User: The target is a DUF2007 domain-containing protein from a Bacteroidales bacterium.

Target sequence: MEQERTVVIREYDSPTEAAIVEGLLKANGIPCFLSNVHNPYPMPLGNSQINNVKLYVLEKDKDAAVALIENPPSED

Starting minibinder: SGEAEARRELSRIIEEAPSFPAMLRGFSEVFKVYSPDEVERVTNILEELLAKSKRARNAIKYARLFVEIEKALAAANQ

Structure prediction before any mutation:
């Protein structure tokens, strides 16, 4: 089970942005999921009222996932 | 009008974003200021701009996905 740890690699305050990145990873064979965290108090010590969506991947996939997010594959 | 501003901002993002995450971030910022009723019009503007832009094929692919997801979210909120 410890080899199956998930890590958060990105947080988004836009559900659309999060969904696009999730779709990119899945389309390229990287399992991932979004945490729809119903945090009624996201603890906005600042003024944010946004419940961030967290993107989880397997720890072993972290580097590949980050690389894909930064440079999605192109198609000609 | 609000549509003219959206068009200007979205066009700038398409042409100037330095990376894919920056482009998505920019789209998200534009879409935040519109009500659900306005989102359809803003997605139509983005779709139009994407159809005219050939230079960022990768950006166009994922920007169209952005449009599809915004449409789906708007439908779910109806």
């Amino acid at each position: 089970m410890e080899q199956e740890r998930t890590v958060v690699i990105r947080e988004y305050d836009s559900p659309t942005e999060a969904a696009i990145v999730e779709g990119l990873l899945k389309a390229n064979g990287i399992p991932c999921f979004l945490s729809n965290v119903h945090n009624p108090y996201p603890m906005p010590l600042g003024n944010s009222q946004i419940n961030n969506v967290k993107l989880y991947v397997l720890e072993k996939d972290k580097d590949a996932a980050v690389a894909l997010i930064e440079n999605p594959p192109s198609e000609d | 009008s609000g549509e003219a501003e959206a068009r200007r901002e979205l066009s700038r993002i398409i042409e100037e974003a330095p990376s894919f995450p920056a482009m998505l971030r920019g789209f998200s910022e534009v879409f935040k200021v519109y009500s659900p009723d306005e989102v359809e019009r803003v997605t139509n503007i983005l779709e139009e701009l994407l159809a005219k832009s050939k230079r960022a094929r990768n950006a166009i692919k994922y920007a169209r996905l952005f449009v599809e997801i915004e449409k789906a979210l708007a439908a779910a909120n109806q």

Advisor: Every structure and binding verdict here is a prediction from a modelled interface, computed rather than measured.

User: Does the P21L/I69M mutant bind less or more avidly than the incumbent, our starting design?

Advisor: Less avidly, by prediction, so the starting design stays. Binder P21, in helix 2, rests against target I69 and E70, while the binder's own I69, in helix 4, meets target T16. With both swaps, the binder cannot be placed reliably on the target. The longer side chains may fit these spots poorly, but either swap could be responsible.

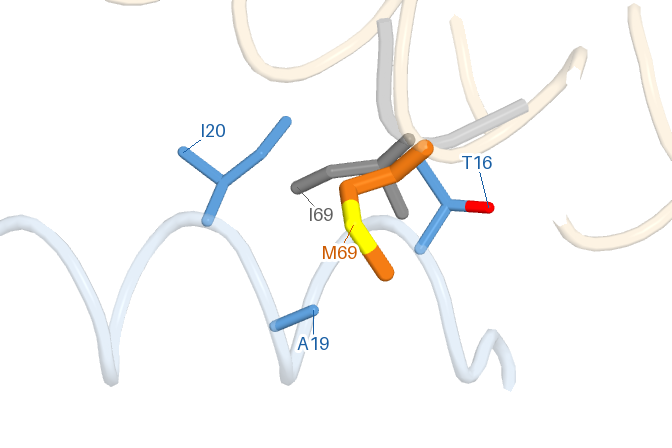
I69M is overlaid on the earlier pose, with the old side chain gray, the new one orange, and target T16, A19 and I20 blue. Each close-up shows one of several predicted models, with close polar atoms joined by dashes; the text follows the consensus of the predictions, so the two can differ.

User: Is the E15L mutant an improvement over the incumbent?

Advisor: No, it is predicted to be on par, and the swap is dropped. Binder position 15 lies in helix 1, where neither glutamate nor leucine keeps in contact with the target. Elsewhere, binder F20 picks up a contact with target L24, without evident benefit.

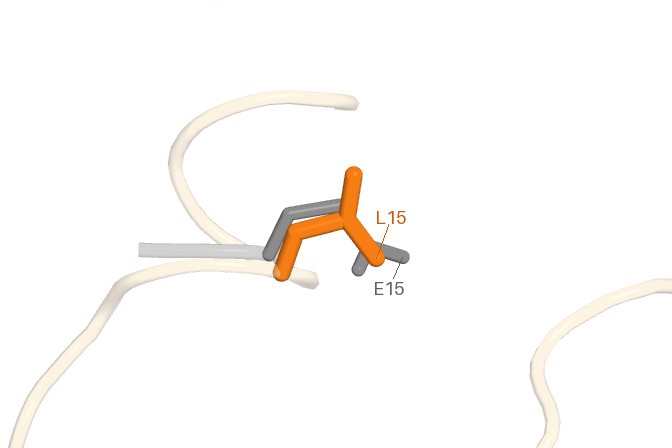
E15L is shown with no target residue near enough to draw.

User: Is M23L/S28A likely to harm binding?

Advisor: No, it is predicted to help, and this mutant becomes the incumbent. Both swaps are in binder helix 2, where position 23 makes no lasting target contact before or after. Binder S28 hydrogen-bonds to target S14 and E17, which alanine only grazes. Meanwhile, binder F20 gains contact with target L24, and binder N58 forms a hydrogen bond to the backbone of target P73. Alanine favors helices more than serine does, which might outweigh the lost bonds, but neither swap can be credited alone.

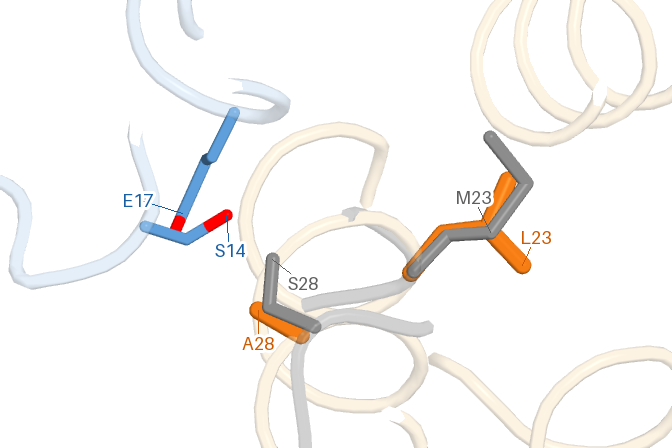
S28A and M23L are shown with target S14 and E17.

User: Does K32R push the binder's affinity up or down?

Advisor: Neither direction, the prediction suggests, so the incumbent keeps K32. This helix 2 lysine forms a salt bridge with D13 in a target loop. Arginine preserves both the positive charge and the bridge, which plausibly makes them interchangeable in this design.

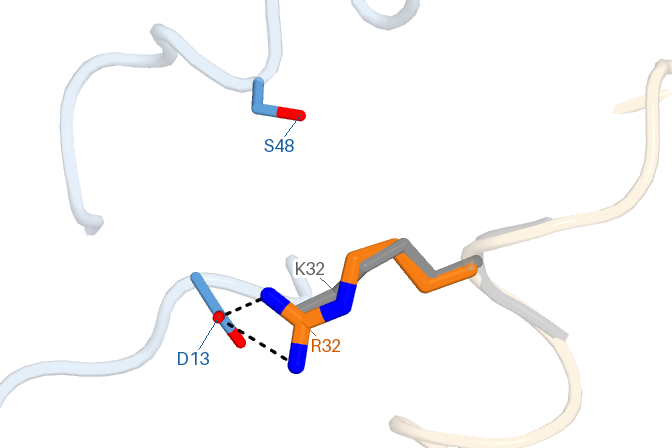
K32R is shown with target D13 and S48.

User: Does F20Y make this a weaker binder?

Advisor: Yes, it is predicted to be far weaker, and F20 stays. This ring in binder helix 2 lies against target L24 and P72, both nonpolar. Tyrosine adds only a hydroxyl, yet the mutant has no dependable bound arrangement. A reasonable inference is that the patch offers the hydroxyl too little room or no hydrogen-bonding partner.

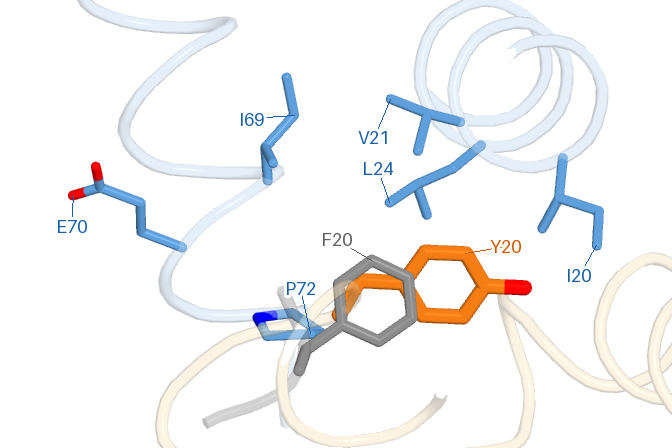
F20Y is shown with target I20, V21, L24, I69, E70 and P72.

User: Does the F20Y/E70R mutant bind less or more avidly than the incumbent?

Advisor: Far less avidly, as modelled, and neither swap is kept. Besides altering the ring that meets target L24 and P72, it replaces binder E70, which hydrogen-bonds to target T16 from helix 4. No trustworthy complex emerges. F20Y already causes a large predicted loss alone, so this says little about arginine at position 70.

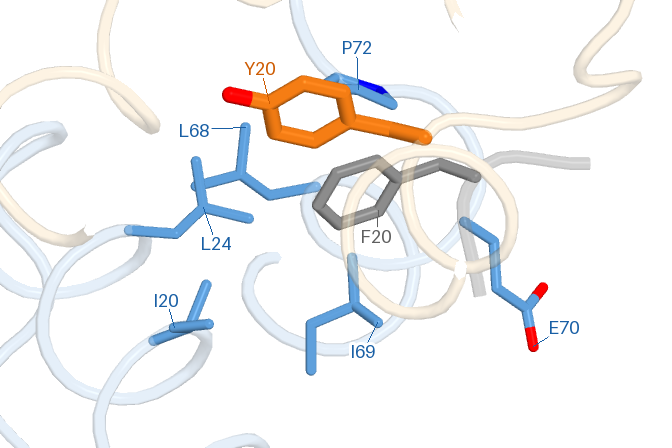
F20Y in the double mutant is shown with target I20, L24, L68, I69, E70 and P72.

User: Is the F66A mutant an improvement over the incumbent?

Advisor: No, it is a large predicted step backward, so F66 stays. From binder helix 4, its ring covers T16 and I20 on a target helix. With alanine, the binder's placement becomes uncertain. A methyl group probably cannot fill the space the ring leaves, so close nonpolar packing would be lost.

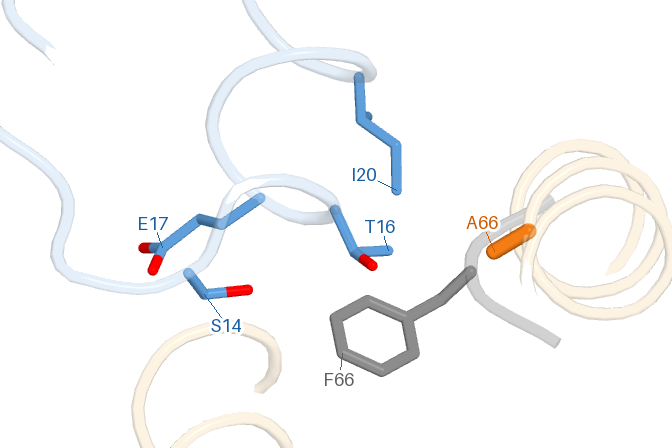
F66A is overlaid on the earlier pose, with target S14, T16, E17 and I20.

User: Is P21Y likely to be harmful to binding?

Advisor: Yes, it is expected to be very harmful, and it is discarded. Binder P21 fits against target I69 and E70, whereas the tyrosine mutant finds no convincing position. Together with the earlier mutant containing P21L, this suggests that proline's compact shape or rigid backbone suits this end of helix 2.

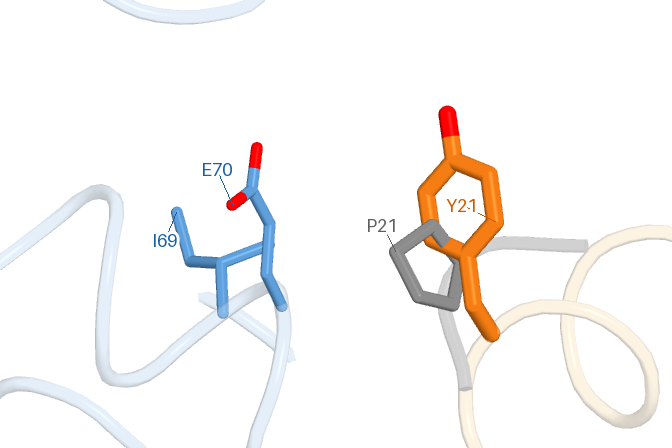
P21Y is shown with target I69 and E70.

User: Does Y62W/F66S move affinity up or down?

Advisor: Down, and steeply, in the prediction, so the incumbent stands. Binder Y62 and F66 both press on target I20 from helix 4, and F66 also reaches target T16. The mutant enlarges one ring and replaces the other with a small polar group, and its contacts cannot be assigned reliably. Given F66A, losing that ring may be explanation enough, leaving tryptophan's effect unknown.

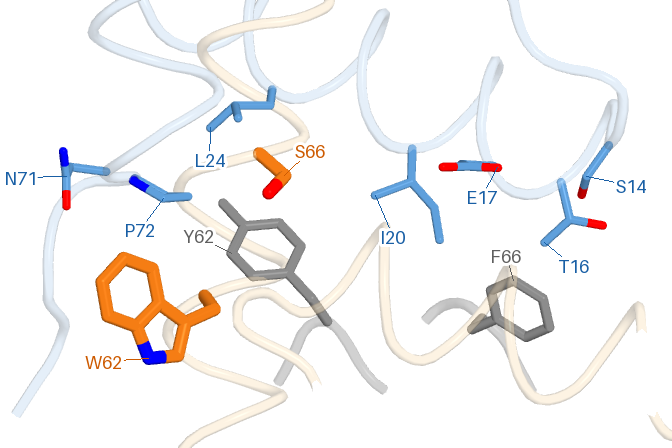
Y62W and F66S are overlaid on the earlier pose, with target S14, T16, E17, I20, L24, N71 and P72.

User: Does the F20N swap weaken the binder?

Advisor: Yes, its predicted binding is much weaker, and F20 is retained. Asparagine puts a short polar amide where the ring meets target L24 and P72, and no well-defined complex results. Since tyrosine also fares badly, the patch appears to want a side chain that is both sizeable and fully nonpolar.

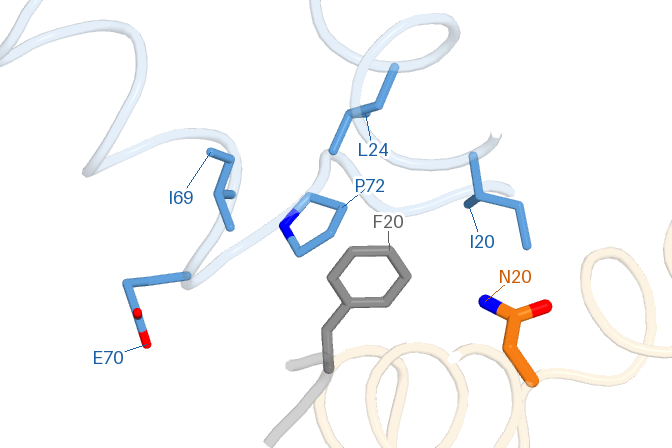
F20N is overlaid on the earlier pose, with target I20, L24, I69, E70 and P72.

User: Does the E70F mutant hold the target less or more avidly than the incumbent?

Advisor: Much less avidly, by prediction, so it is set aside. Binder E70 both leans on target T16 and hydrogen-bonds to it. Phenylalanine offers bulk but cannot replace that bond, and the mutant's placement is unreliable. The polar interaction may therefore matter, although a poor fit for the ring could also explain the loss.

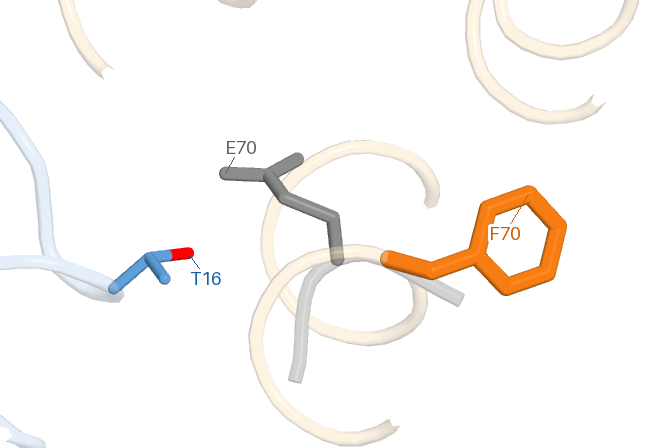
E70F is overlaid on the earlier pose, with target T16.

User: Does the R25K/K61R mutant improve on the incumbent?

Advisor: No, its computed binding is about level, and neither swap is carried forward. In the incumbent, R25 of helix 2 only brushes target E17, while lysine there forms a salt bridge with target D13. Binder position 61, in helix 4, keeps its packing and salt bridge with target E75. Binder N58, however, loses its hydrogen bond to the backbone of target P73. Both swaps conserve charge, and the gain and loss may cancel.

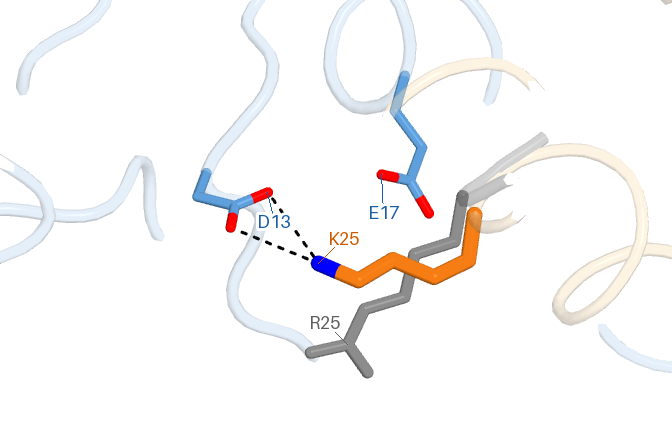
R25K is shown with target D13 and E17.

User: Is A28Y likely to hurt binding?

Advisor: Yes, severely, according to the prediction, so A28 stays. This binder alanine sits just within reach of target S14 and E17, and with tyrosine there is no credible docked arrangement. Serine and alanine are both accommodated, so helix 2 probably runs too close to the target here to admit a large ring.

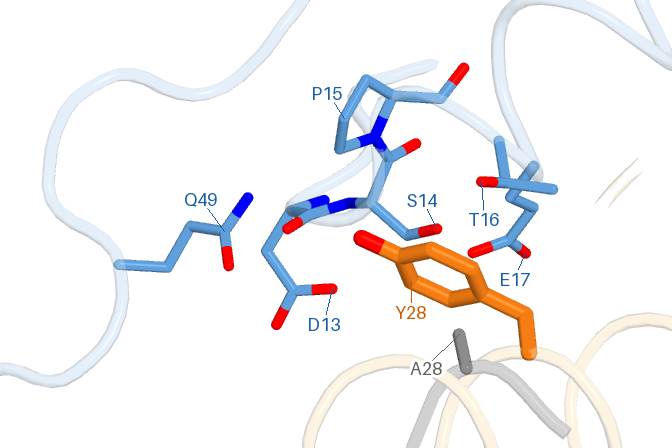
A28Y is overlaid on the earlier pose, with target D13, S14, P15, T16, E17 and Q49.

User: Does E38L/L65K send affinity up or down?

Advisor: Up, as modelled, and this mutant is the new incumbent. Binder position 38, in helix 3, has no persistent target contact with either side chain. In helix 4, binder L65 rests on target I20, which lysine only skims, and binder I69 also loses its contact with that residue. These thinner contacts do not explain the gain. Both swaps make the binder's net charge more positive, which might suit this acidic target, but their effects cannot be separated.

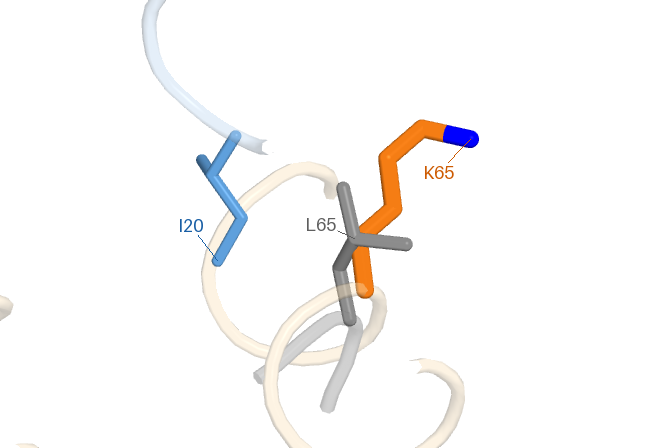
L65K is shown with target I20.

User: Does K32R, made on this incumbent, give a weaker binder?

Advisor: Not weaker; it is predicted to be far stronger, and it becomes the incumbent. Binder R32 bridges to target D13 just as lysine does, so the visible differences lie elsewhere. Binder K54 gains a salt bridge with target D76, binder F66 reaches target E17, and binder I69 regains target I20, while binder Y62 loses contact with target L24.

Arginine's longer reach and broader charged group may let the binder settle a little differently. The same swap looks neutral before E38L/L65K, so its value seems to depend on the surrounding sequence.

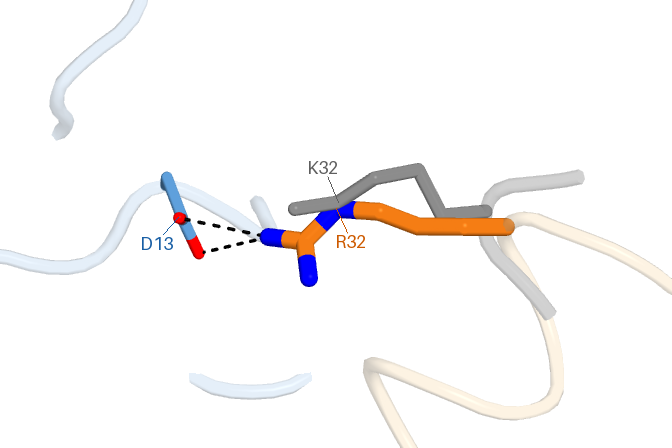
K32R is shown with target D13.

User: Does the A4R mutant bind less or more avidly than the incumbent?

Advisor: Far less avidly, the prediction says, and A4 is kept. Neither alanine nor arginine at this site in binder helix 1 steadily touches the target. Even so, the salt bridge from binder K54 to target D76 disappears, as does the contact between binder F66 and target E17, while binder Y62 returns to target L24. This undoes much of the rearrangement seen with K32R, though the contacts do not reveal how position 4 causes it.

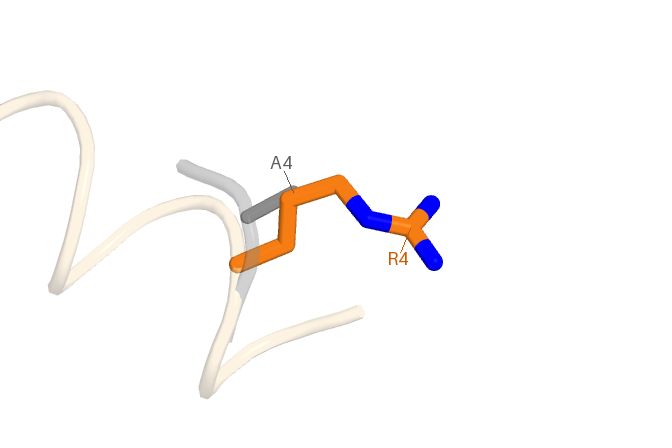
A4R is shown with no target residue close enough to include.

User: Is the A4R/E29R mutant an improvement over the incumbent?

Advisor: No, predicted binding takes a large step backward, and both swaps are dropped. Binder position 29, in helix 2, has no stable target contact before or after, and neither does position 4. The interface shifts as it does with A4R alone: binder K54 and F66 lose target D76 and E17 respectively, and binder Y62 gains target L24. A4R could account for the loss, and E29R does not rescue it. Extra positive charge is evidently no general recipe for this acidic target.

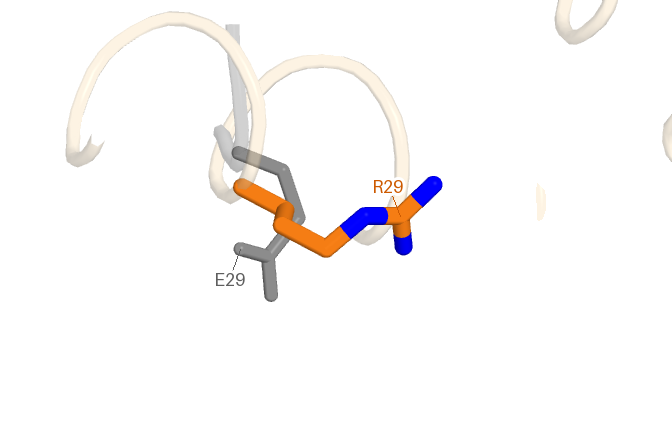
E29R is shown with no target residue within drawing distance.

User: Which design is best overall?

Advisor: The incumbent carrying M23L/S28A/K32R/E38L/L65K. It is predicted to bind far better than the starting design, and its interface is modelled with confidence.

Final sequence: SGEAEARRELSRIIEEAPSFPALLRGFAEVFRVYSPDLVERVTNILEELLAKSKRARNAIKYARKFVEIEKALAAANQ

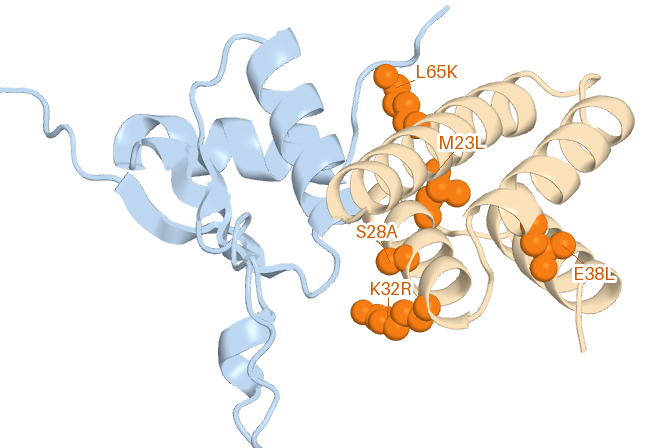
The whole final complex shows the target in pale blue and the binder in pale orange, with side chains that differ from the start as orange spheres.

User: What does this target want from a binder?

Advisor: The predictions favor a largely nonpolar face built from binder helices 2 and 4. Target I20 is its hub, contacted by binder L24, Y62, K65, F66 and I69. Binder position 66 appears to need its large ring, which also covers target T16 and E17. Phenylalanine is favored at binder position 20, against target L24 and P72, and compact proline at 21, against target I69 and E70. Binder position 28 does best when small.

Around that core, the predictions favor specific polar partners: binder E70 hydrogen-bonding to target T16, binder R32 pairing with target D13, and binder K54 pairing with target D76. Arginine's advantage at 32 appears only with E38L/L65K present, so those swaps are best kept together.

On the binder, the predictions argue against polar groups at 20, small side chains at 66, bulky rings at 21, 28 or 70, and arginine at 4, even though that position has no steady contact with the target.